User: The target is the ribosomal silencing factor RsfS from Spirochaetales.

Target sequence: MALELGKLLEDHKGSDIVVLDMRSLNFWTDFFVIASVTSSAHLSGLERHIKDYSRNKGIEPRRSRKPDIEDEWCLIDLGNLVVHLMTSRSRSFYELERLWSSAPVIYSSKSSSKSTPSS

Starting binder: LKKYFKITLPPEAENLEGLSLEEIKVPFEALKKINLHVKKRMGAKSVVIYAIQDGEELEIYDDEESDEISIEALKKLKPNIEIEIDFYQ

Predicted starting complex, target first:
């Protein structure tokens, strides 16, 4: 599911996709899927695709509704997986990956060259 | 009173010493957003974020007291802190 969402986001022009395995931290969810977006309109478009995907799987998504950063950072909770959609500005500003640097990275589009024979 | 997960988030050792209060606030704003969501999801009544420094708790955010990160607490932060997040029923 986490890797499928990473691909969905990539297919719809999300960039710098990172999947963190939060299970090793005994966390409230199993995975974070983090993706960069180019605008609030792009964020909203990706959000719709994620909601459609999750509902097709029988999962009702939850979204954080606290103000101040919703236009640049959207949290979409699918239960065992949470998607973070962030503008490049908010991604650089908050550095979520650094906050949980002890969580294993199970996918990164930056480090993936597509030339790796055993993925 | 219910505690969930002690998160150790060492800042890059040099990052807090050279940062403005606004820059120091940033990781706590991220933790606030995420953990307010967790509070709702688990049905807790409140959440409190602490910095642990030299074995002492420094309250950074308490959603029952304020909707904002404590600026006074940010001024007292040292490098190499641990973060504790407590949820209360």
């Amino acid at each position: 599911m986490a890797l499928e969402l990473g691909k969905l986001l990539e297919d719809h022009k999300g960039s710098d996709i990172v999947v963190l395995d939060m299970r090793s931290l005994n966390f409230w969810t199993d995975f974070f899927v983090i993706a960069s977006v180019t605008s609030s309109a792009h964020l909203s478009g990706l959000e719709r695709h994620i909601k459609d995907y999750s509902r097709n799987k029988g999962i009702e998504p939850r979204r954080s509704r606290k103000p101040d950063i919703e236009d640049e950072w959207c949290l979409i909770d699918l239960g065992n997986l949470v998607v973070h959609l962030m503008t490049s500005r908010s991604r650089s500003f908050y550095e979520l990956e650094r906050l949980w640097s002890s969580a294993p990275v199970i996918y990164s589009s930056k480090s993936s060259s597509k030339s790796t024979p055993s993925s | 009173l219910k505690k969930y997960f002690k998160i150790t988030l060492p800042p890059e050792a040099e990052n807090l010493e050279g940062l403005s209060l606004e820059e120091i606030k940033v990781p706590f704003e991220a933790l606030k957003k995420i953990n307010l969501h967790v509070k709702k999801r688990m049905g807790a009544k409140s959440v409190v974020i602490y910095a642990i420094q030299d074995g002492e708790e420094l309250e950074i955010y308490d959603d029952e007291e304020s909707d904002e990160i404590s600026i006074e607490a940010l001024k007292k932060l040292k490098p190499n802190i641990e973060i504790e997040i407590d949820f209360y029923q």

Every structure and outcome here is computed, not measured, with each effect inferred by comparing predicted interfaces.

If the I34S+V38K candidate were built, would it outdo the starting binder?

Advisor: Probably not; it is predicted to fall far short. In the binder's first helix, I34 rests against the target's W73, H84 and W100, and V38 against its W28. With both replaced, the binder cannot be placed reliably. A small polar group and a charge plausibly suit this aromatic surface poorly. The start remains the working design.

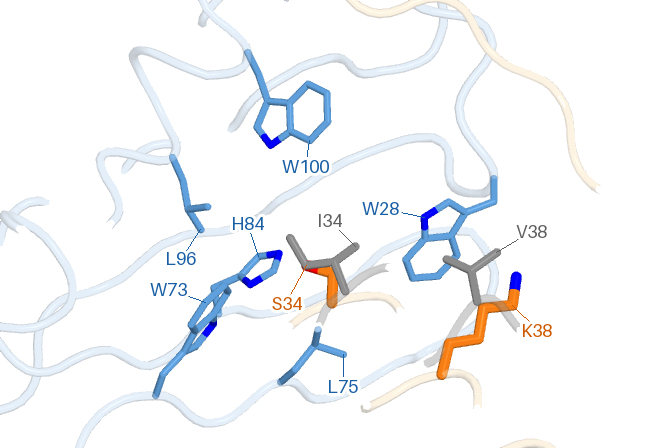
I34S+V38K near the target's W28, W73, H84 and W100, with old side chains gray, new ones orange and target residues blue. These views use one predicted model apiece and draw its polar contacts as dashes; only those that persist from model to model count as bonds in the text.

User: How would you characterise the impact of A30W+K33I on the bound state?

Advisor: It is predicted to be greatly destabilised, so neither is kept. Both first-helix positions originally touch the target's W73, and A30 also meets its Y94. No convincing complex emerges for this candidate. Tryptophan may be too large for alanine's space, though its effect cannot be separated from that of K33I.

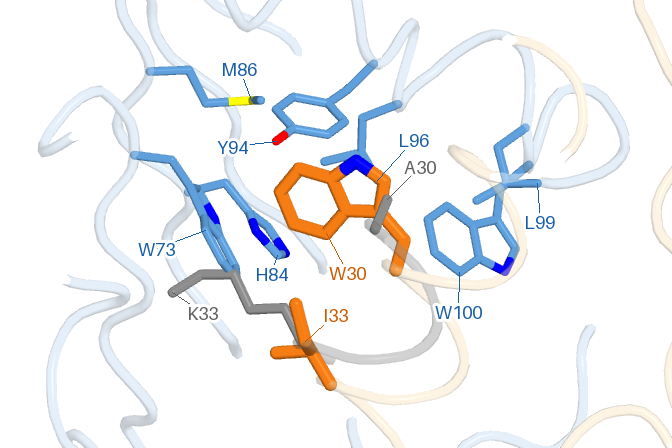
A30W+K33I beside the target's W73, Y94 and W100.

User: Suppose L9F+K33E were present. Would this become a poorer binder?

Advisor: Yes, a much poorer one by prediction, and the pair is dropped. L9, in the binder's first strand, has no consistent target contact, whereas K33 lies against the target's W73. Glutamate may cover that ring less well than lysine's longer hydrocarbon stem, but the placement is too uncertain to show a cause.

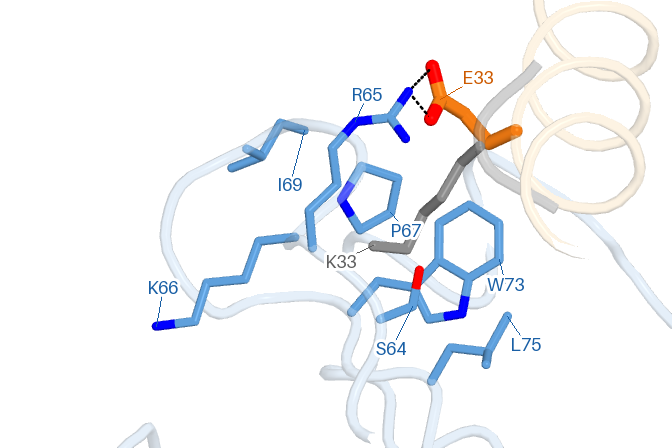
K33E with the target's R65, K66 and W73.

User: Should P27I+R41Y go into affinity maturation?

Advisor: No; it is expected to undermine binding. In the first helix, position 27 grazes the target's L99 either way. R41 forms a salt bridge with the target's D77 and hydrogen bonds to its backbone at W28 and G79. Tyrosine still touches W28 and D77 but makes none of those polar links, a likely source of the loss. The binder also shifts, and its I34 leaves the target's H84.

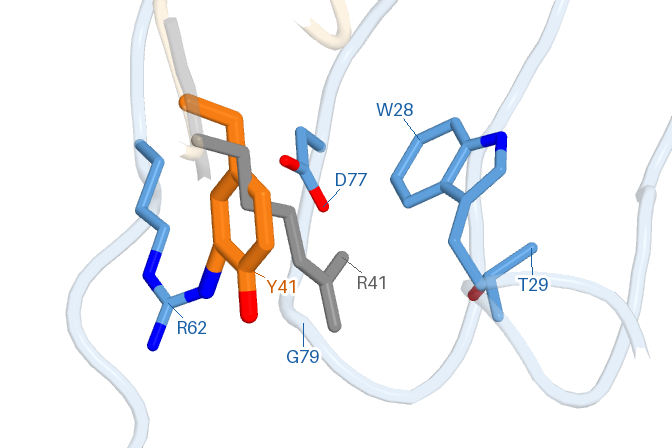
R41Y among the target's W28, D77 and G79.

User: Say we engineered K33V+I34V into the binder. Gain, loss, or no real change?

Advisor: No real change in predicted binding, so the working design stays. V33 preserves the contact with the target's W73. V34 still meets the target's W73 and W100, and trades H84 for W28. Smaller side chains seem tolerable here when they are hydrophobic.

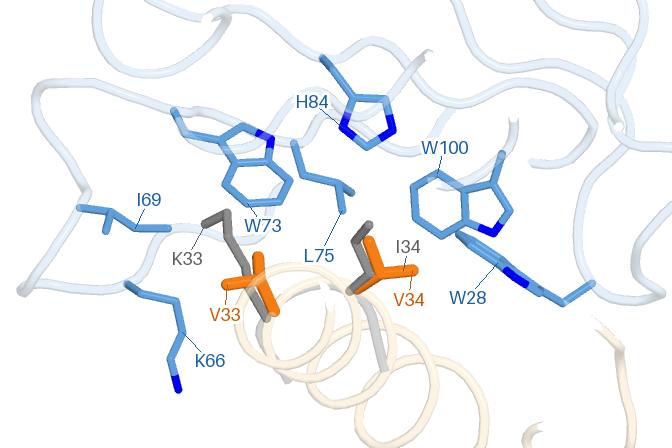
K33V+I34V against the target's W28, W73, H84 and W100.

User: Assuming F5L+I34L were built, would it beat the working design?

Advisor: Probably not; they are predicted to be even, and neither substitution is kept. On the first strand, position 5 moves from the target's F27 to its W100. L34 retains the target's W73 and W100, loses H84, and reaches W28 and F32. This aromatic patch appears to accept several aliphatic shapes.

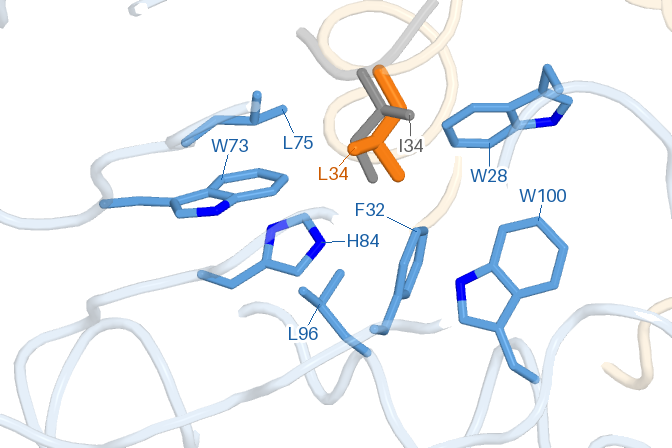
I34L with the target's W28, F32, W73 and W100.

User: What does V26A+K33F do to the bound state?

Advisor: The modelled bound state is stabilised, and this becomes the working design. In the first helix, A26 keeps valine's contacts with the target's F93 and Y94. F33 extends beyond the target's W73 to S64, R65, K66 and L75, suggesting that a broad ring fills this surface better, although neither substitution is tested alone. Elsewhere, the binder's H37 reaches the target's R62, and the binder's E29 gains a salt bridge to K66 while approaching the like-charged D68.

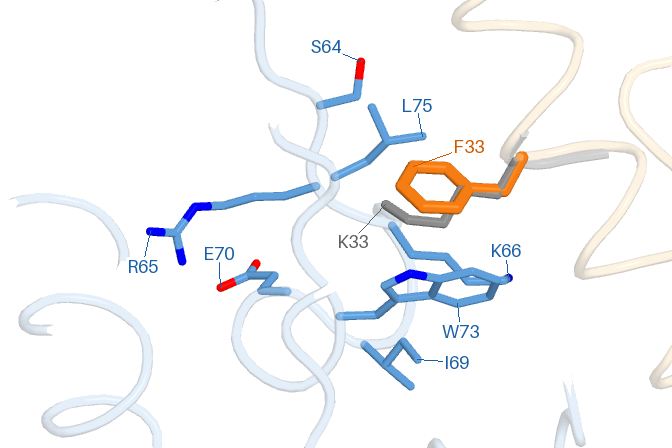
K33F beside the target's S64, R65, K66, W73 and L75.

User: With T8F+E22D present, would binding be poorer?

Advisor: No, it is predicted to be about as good as before. F8 gives the first strand a new contact with the target's L99, while first-helix position 22 only brushes the target's F93 with either acid. The added contact brings no evident net benefit, so the pair is left out.

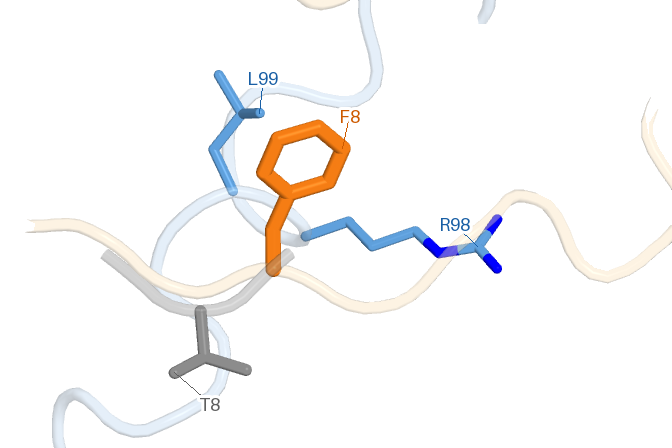
T8F near the target's R98 and L99.

User: Does A30L+V38I belong in affinity maturation?

Advisor: No; it weakens predicted binding. L30 keeps the target's W73 and exchanges Y94 for L96, L99 and W100, while I38 stays on its W28. However, the binder's I34 loses W73. Extra bulk on this helix face may keep a neighbour from seating properly, despite the new contacts.

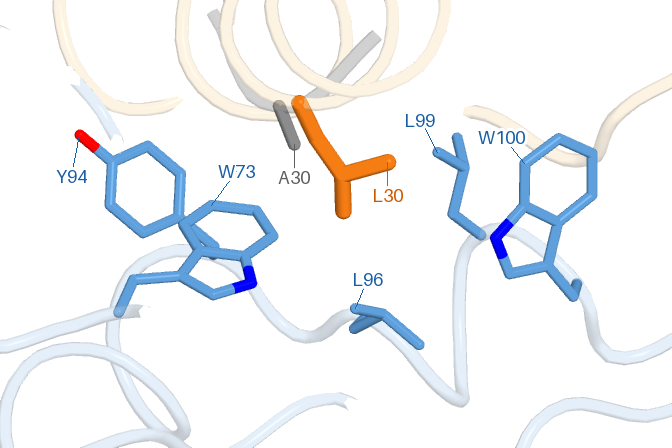
A30L among the target's W73, Y94, L96, L99 and W100.

User: Say we introduced F5K+E23K. Does binding rise, fall or hold?

Advisor: It is predicted to rise, and both enter the working design. Position 5 gives up the target's F27 and has no regular partner. First-helix position 23, previously without one, now hydrogen bonds to the target's F93 backbone and forms a salt bridge with its E95. Reversing the charge near that acid plausibly helps. The binder's E12 also gains a salt bridge with the target's R98, though it comes close to the like-charged E95.

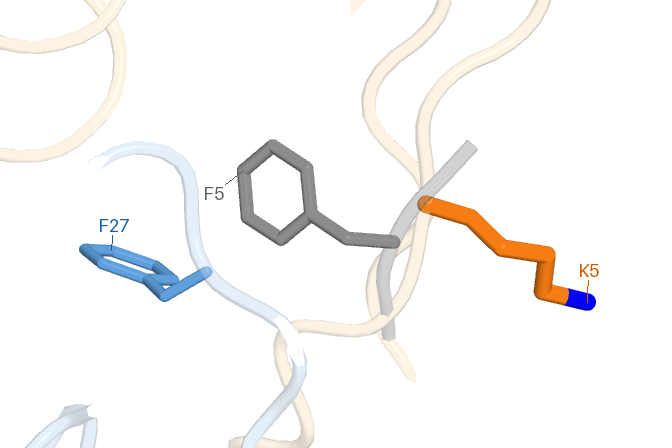
F5K beside the target's F27.

User: Would a K23W+H37L candidate bind better than the working design?

Advisor: Probably not; it is expected to fall far short and is set aside. W23 touches the target's F93 but loses lysine's hydrogen bond and salt bridge. H37, in the first helix, contacts the target's W28, R62 and L75 and hydrogen bonds to its S64 and D77; leucine retains only L75. The binder's R41 also stops resting on the target's G79. Hydrophobic contact seems a poor replacement for these polar links.

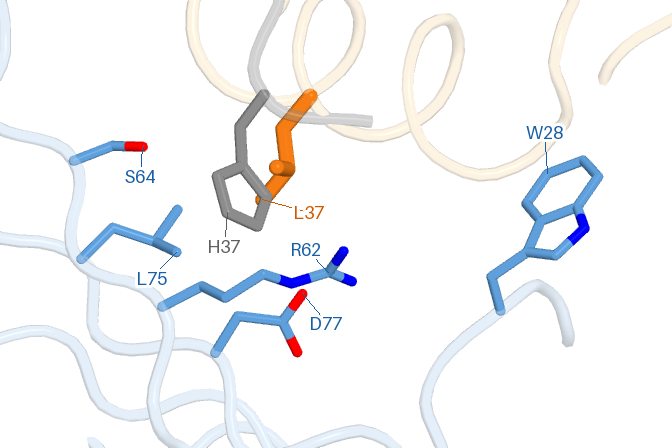
H37L with the target's W28, R62, S64, L75 and D77.

User: How does A26W+E29F affect the bound state?

Advisor: It is destabilised in the prediction, so the working design stands. W26 adds the target's E95 to its contacts with F93 and Y94, while the binder's K23 loses its salt bridge to E95, perhaps through crowding. On the same helix, F29 merely skims the target's Y94, giving up the K66 salt bridge along with the unfavourable approach to D68. The bridge from the binder's E12 to the target's R98 goes too.

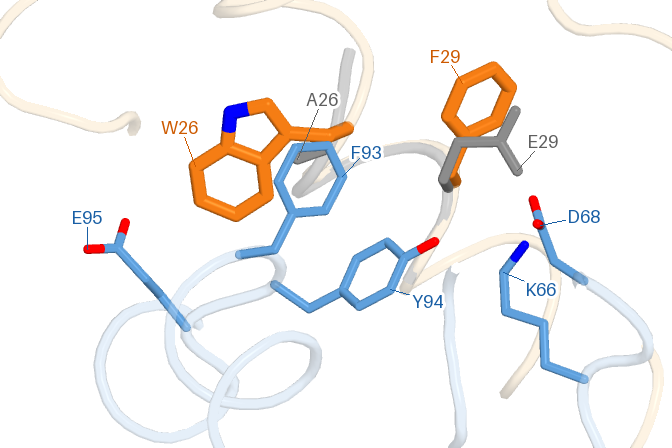
A26W+E29F near the target's K66, D68, F93, Y94 and E95.

User: Suppose the binder carried E22D+A30L. Would it be poorer?

Advisor: Yes, poorer in predicted binding, and neither is adopted. Position 22 stays at the fringe of the target's F93. L30 keeps the target's W73 and Y94 and adds L96, L99 and W100, but the binder's I34 again loses W73. Both A30L candidates share this loss, which points toward crowding by leucine.

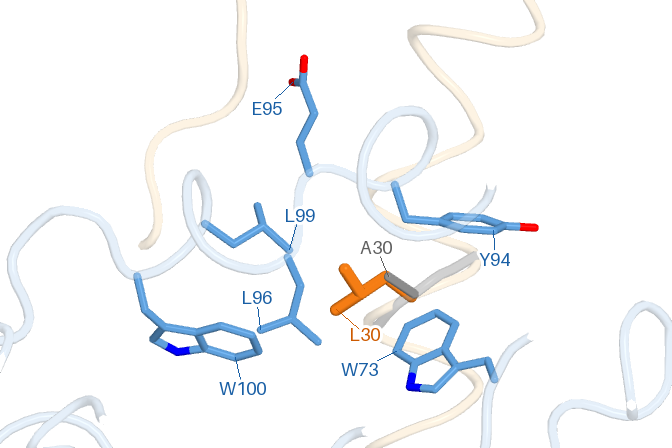
A30L against the target's W73, Y94, L96, L99 and W100.

User: Should P27K+V38A be taken into affinity maturation?

Advisor: Yes; it boosts predicted binding and becomes the working design. K27 settles against the target's L99, which proline only grazes, despite the nearby positive charge of its R98. A38 keeps the contact with the target's W28 using less bulk.

The first strand's contacts also change: K5 hydrogen bonds to the target's N26 backbone, I7 moves from the target's W100 to its F27, and L9 takes up W100. The binder's E12 moves away from the target's E95 and R98. A better overall fit may explain the gain, but neither substitution can claim it alone.

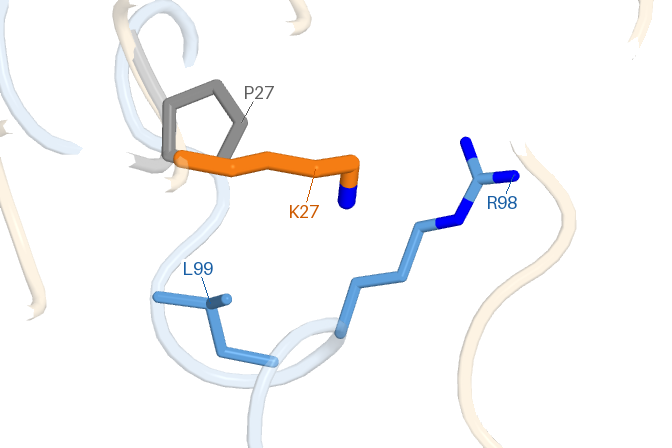
P27K beside the target's R98 and L99.

User: Say we added E14V+E22D. Gain, loss, or neither?

Advisor: No real change is predicted, so they are not carried forward. Loop position 14 loses its faint contact with the target's R98 and L99, and the shorter acid at 22 loosens its contact with the target's F93. Both positions appear peripheral.

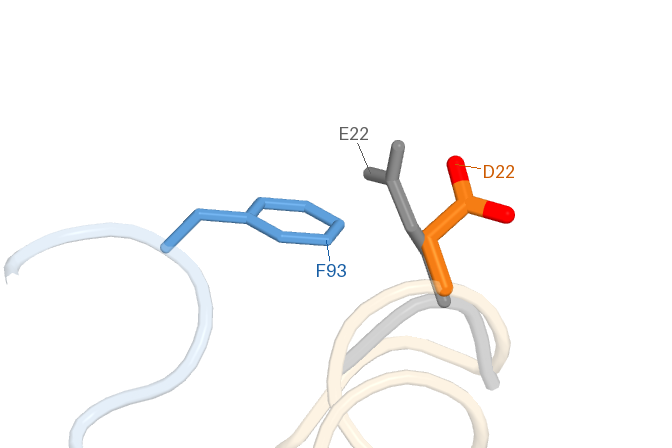
E22D next to the target's F93.

User: If I34N+A38M were built, would it surpass the working design?

Advisor: Probably not; predicted binding is far worse, and the pair is rejected. The binder's I34 sits among the target's W28, F32, W73 and H84, with A38 also against W28. The candidate has no dependable bound arrangement. Burying a polar amide among those rings is probably costly, and methionine may add crowding.

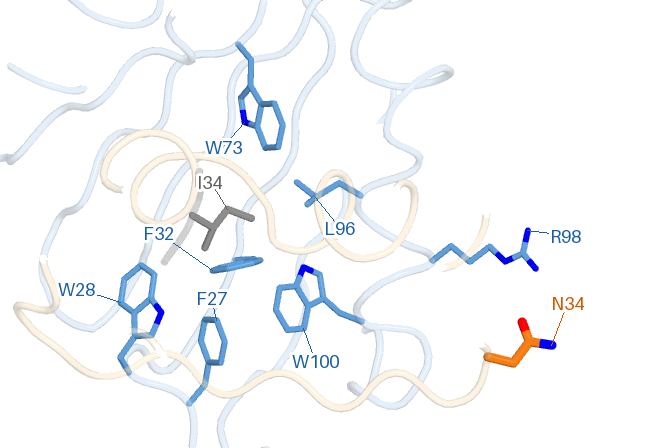
I34N, overlaid on the earlier design's pose, with the target's W28, F32, W73 and W100.

User: How would you describe the effect of K23L+I34Y on the bound state?

Advisor: It is strongly destabilised in the model, so neither is retained. L23 touches the target's F93 but forfeits the E95 salt bridge and the backbone hydrogen bonds to S92 and F93. Y34 keeps the target's W28 and F32, reaches W100 and hydrogen bonds to N26, yet leaves W73 and H84. The binder's K5 and N35 lose their hydrogen bonds to the target, and its L31 loses W100, suggesting that tyrosine's bulk disturbs the surrounding fit.

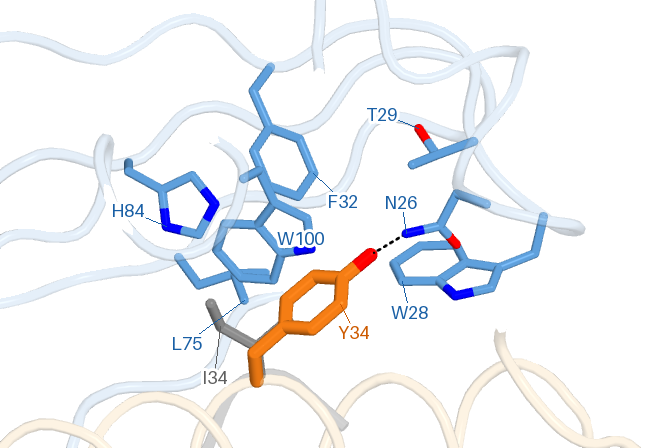
I34Y among the target's N26, W28, F32, H84 and W100.

User: Suppose I7A+K27Q were present. Would binding suffer?

Advisor: No, it is expected to be about the same, and the working design is unchanged. Q27 still lies on the target's L99 without placing a positive charge by its R98. A7 loses the target's F27, but the binder's L9 moves from W100 to F27 and W28, possibly compensating. The binder's P10 meets the target's N26 as K5 loses its hydrogen bond there.

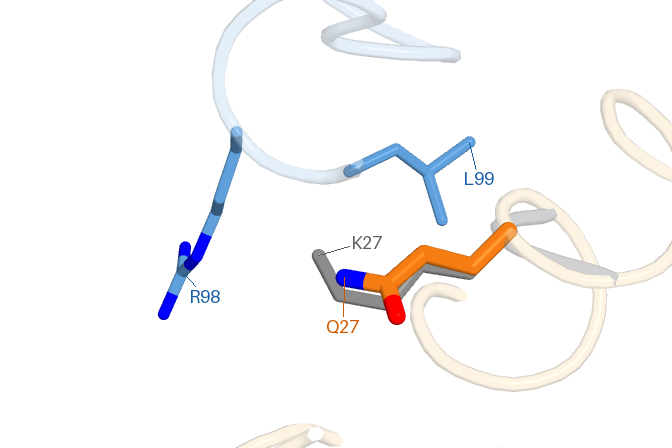
K27Q near the target's R98 and L99.

User: Which design is best overall?

Advisor: The one carrying F5K+E23K+V26A+P27K+K33F+V38A. It is predicted to bind far better than the start, with a confidently modelled interface.

Its sequence is: LKKYKKITLPPEAENLEGLSLEKIKAKFEALKFINLHAKKRMGAKSVVIYAIQDGEELEIYDDEESDEISIEALKKLKPNIEIEIDFYQ

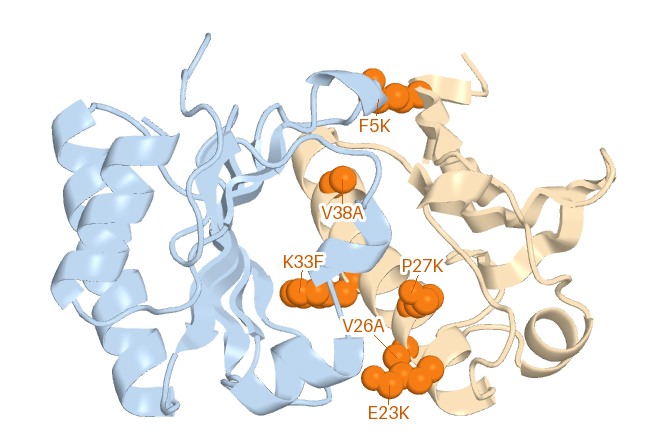
The whole final complex, with the target pale blue, the binder pale orange and side chains that differ from the start as orange spheres.

User: What does this target want from a binder?

Advisor: The predictions favour a helix laying a closely fitted hydrophobic face across the target's W28, W73 and W100. On the binder, that means an aliphatic residue at 34 (isoleucine, valine or leucine), phenylalanine at 33 and leucine at 31, with small alanines at 26, 30 and 38. Lysine or glutamine at 27 can reach the target's L99.

They also favour polar anchors around that face: the binder's H37 and R41 engage the target's D77, K23 pairs with the target's E95, and E29 with its K66. The first strand and positions 14 and 22 appear more forgiving.

Because the substitutions come in pairs, these preferences are inferences. The patterns to avoid are polar residues or tyrosine at 34, added bulk at 30, possibly an acid at 33 or a long side chain at 38, and trading the polar anchors for hydrophobic contact.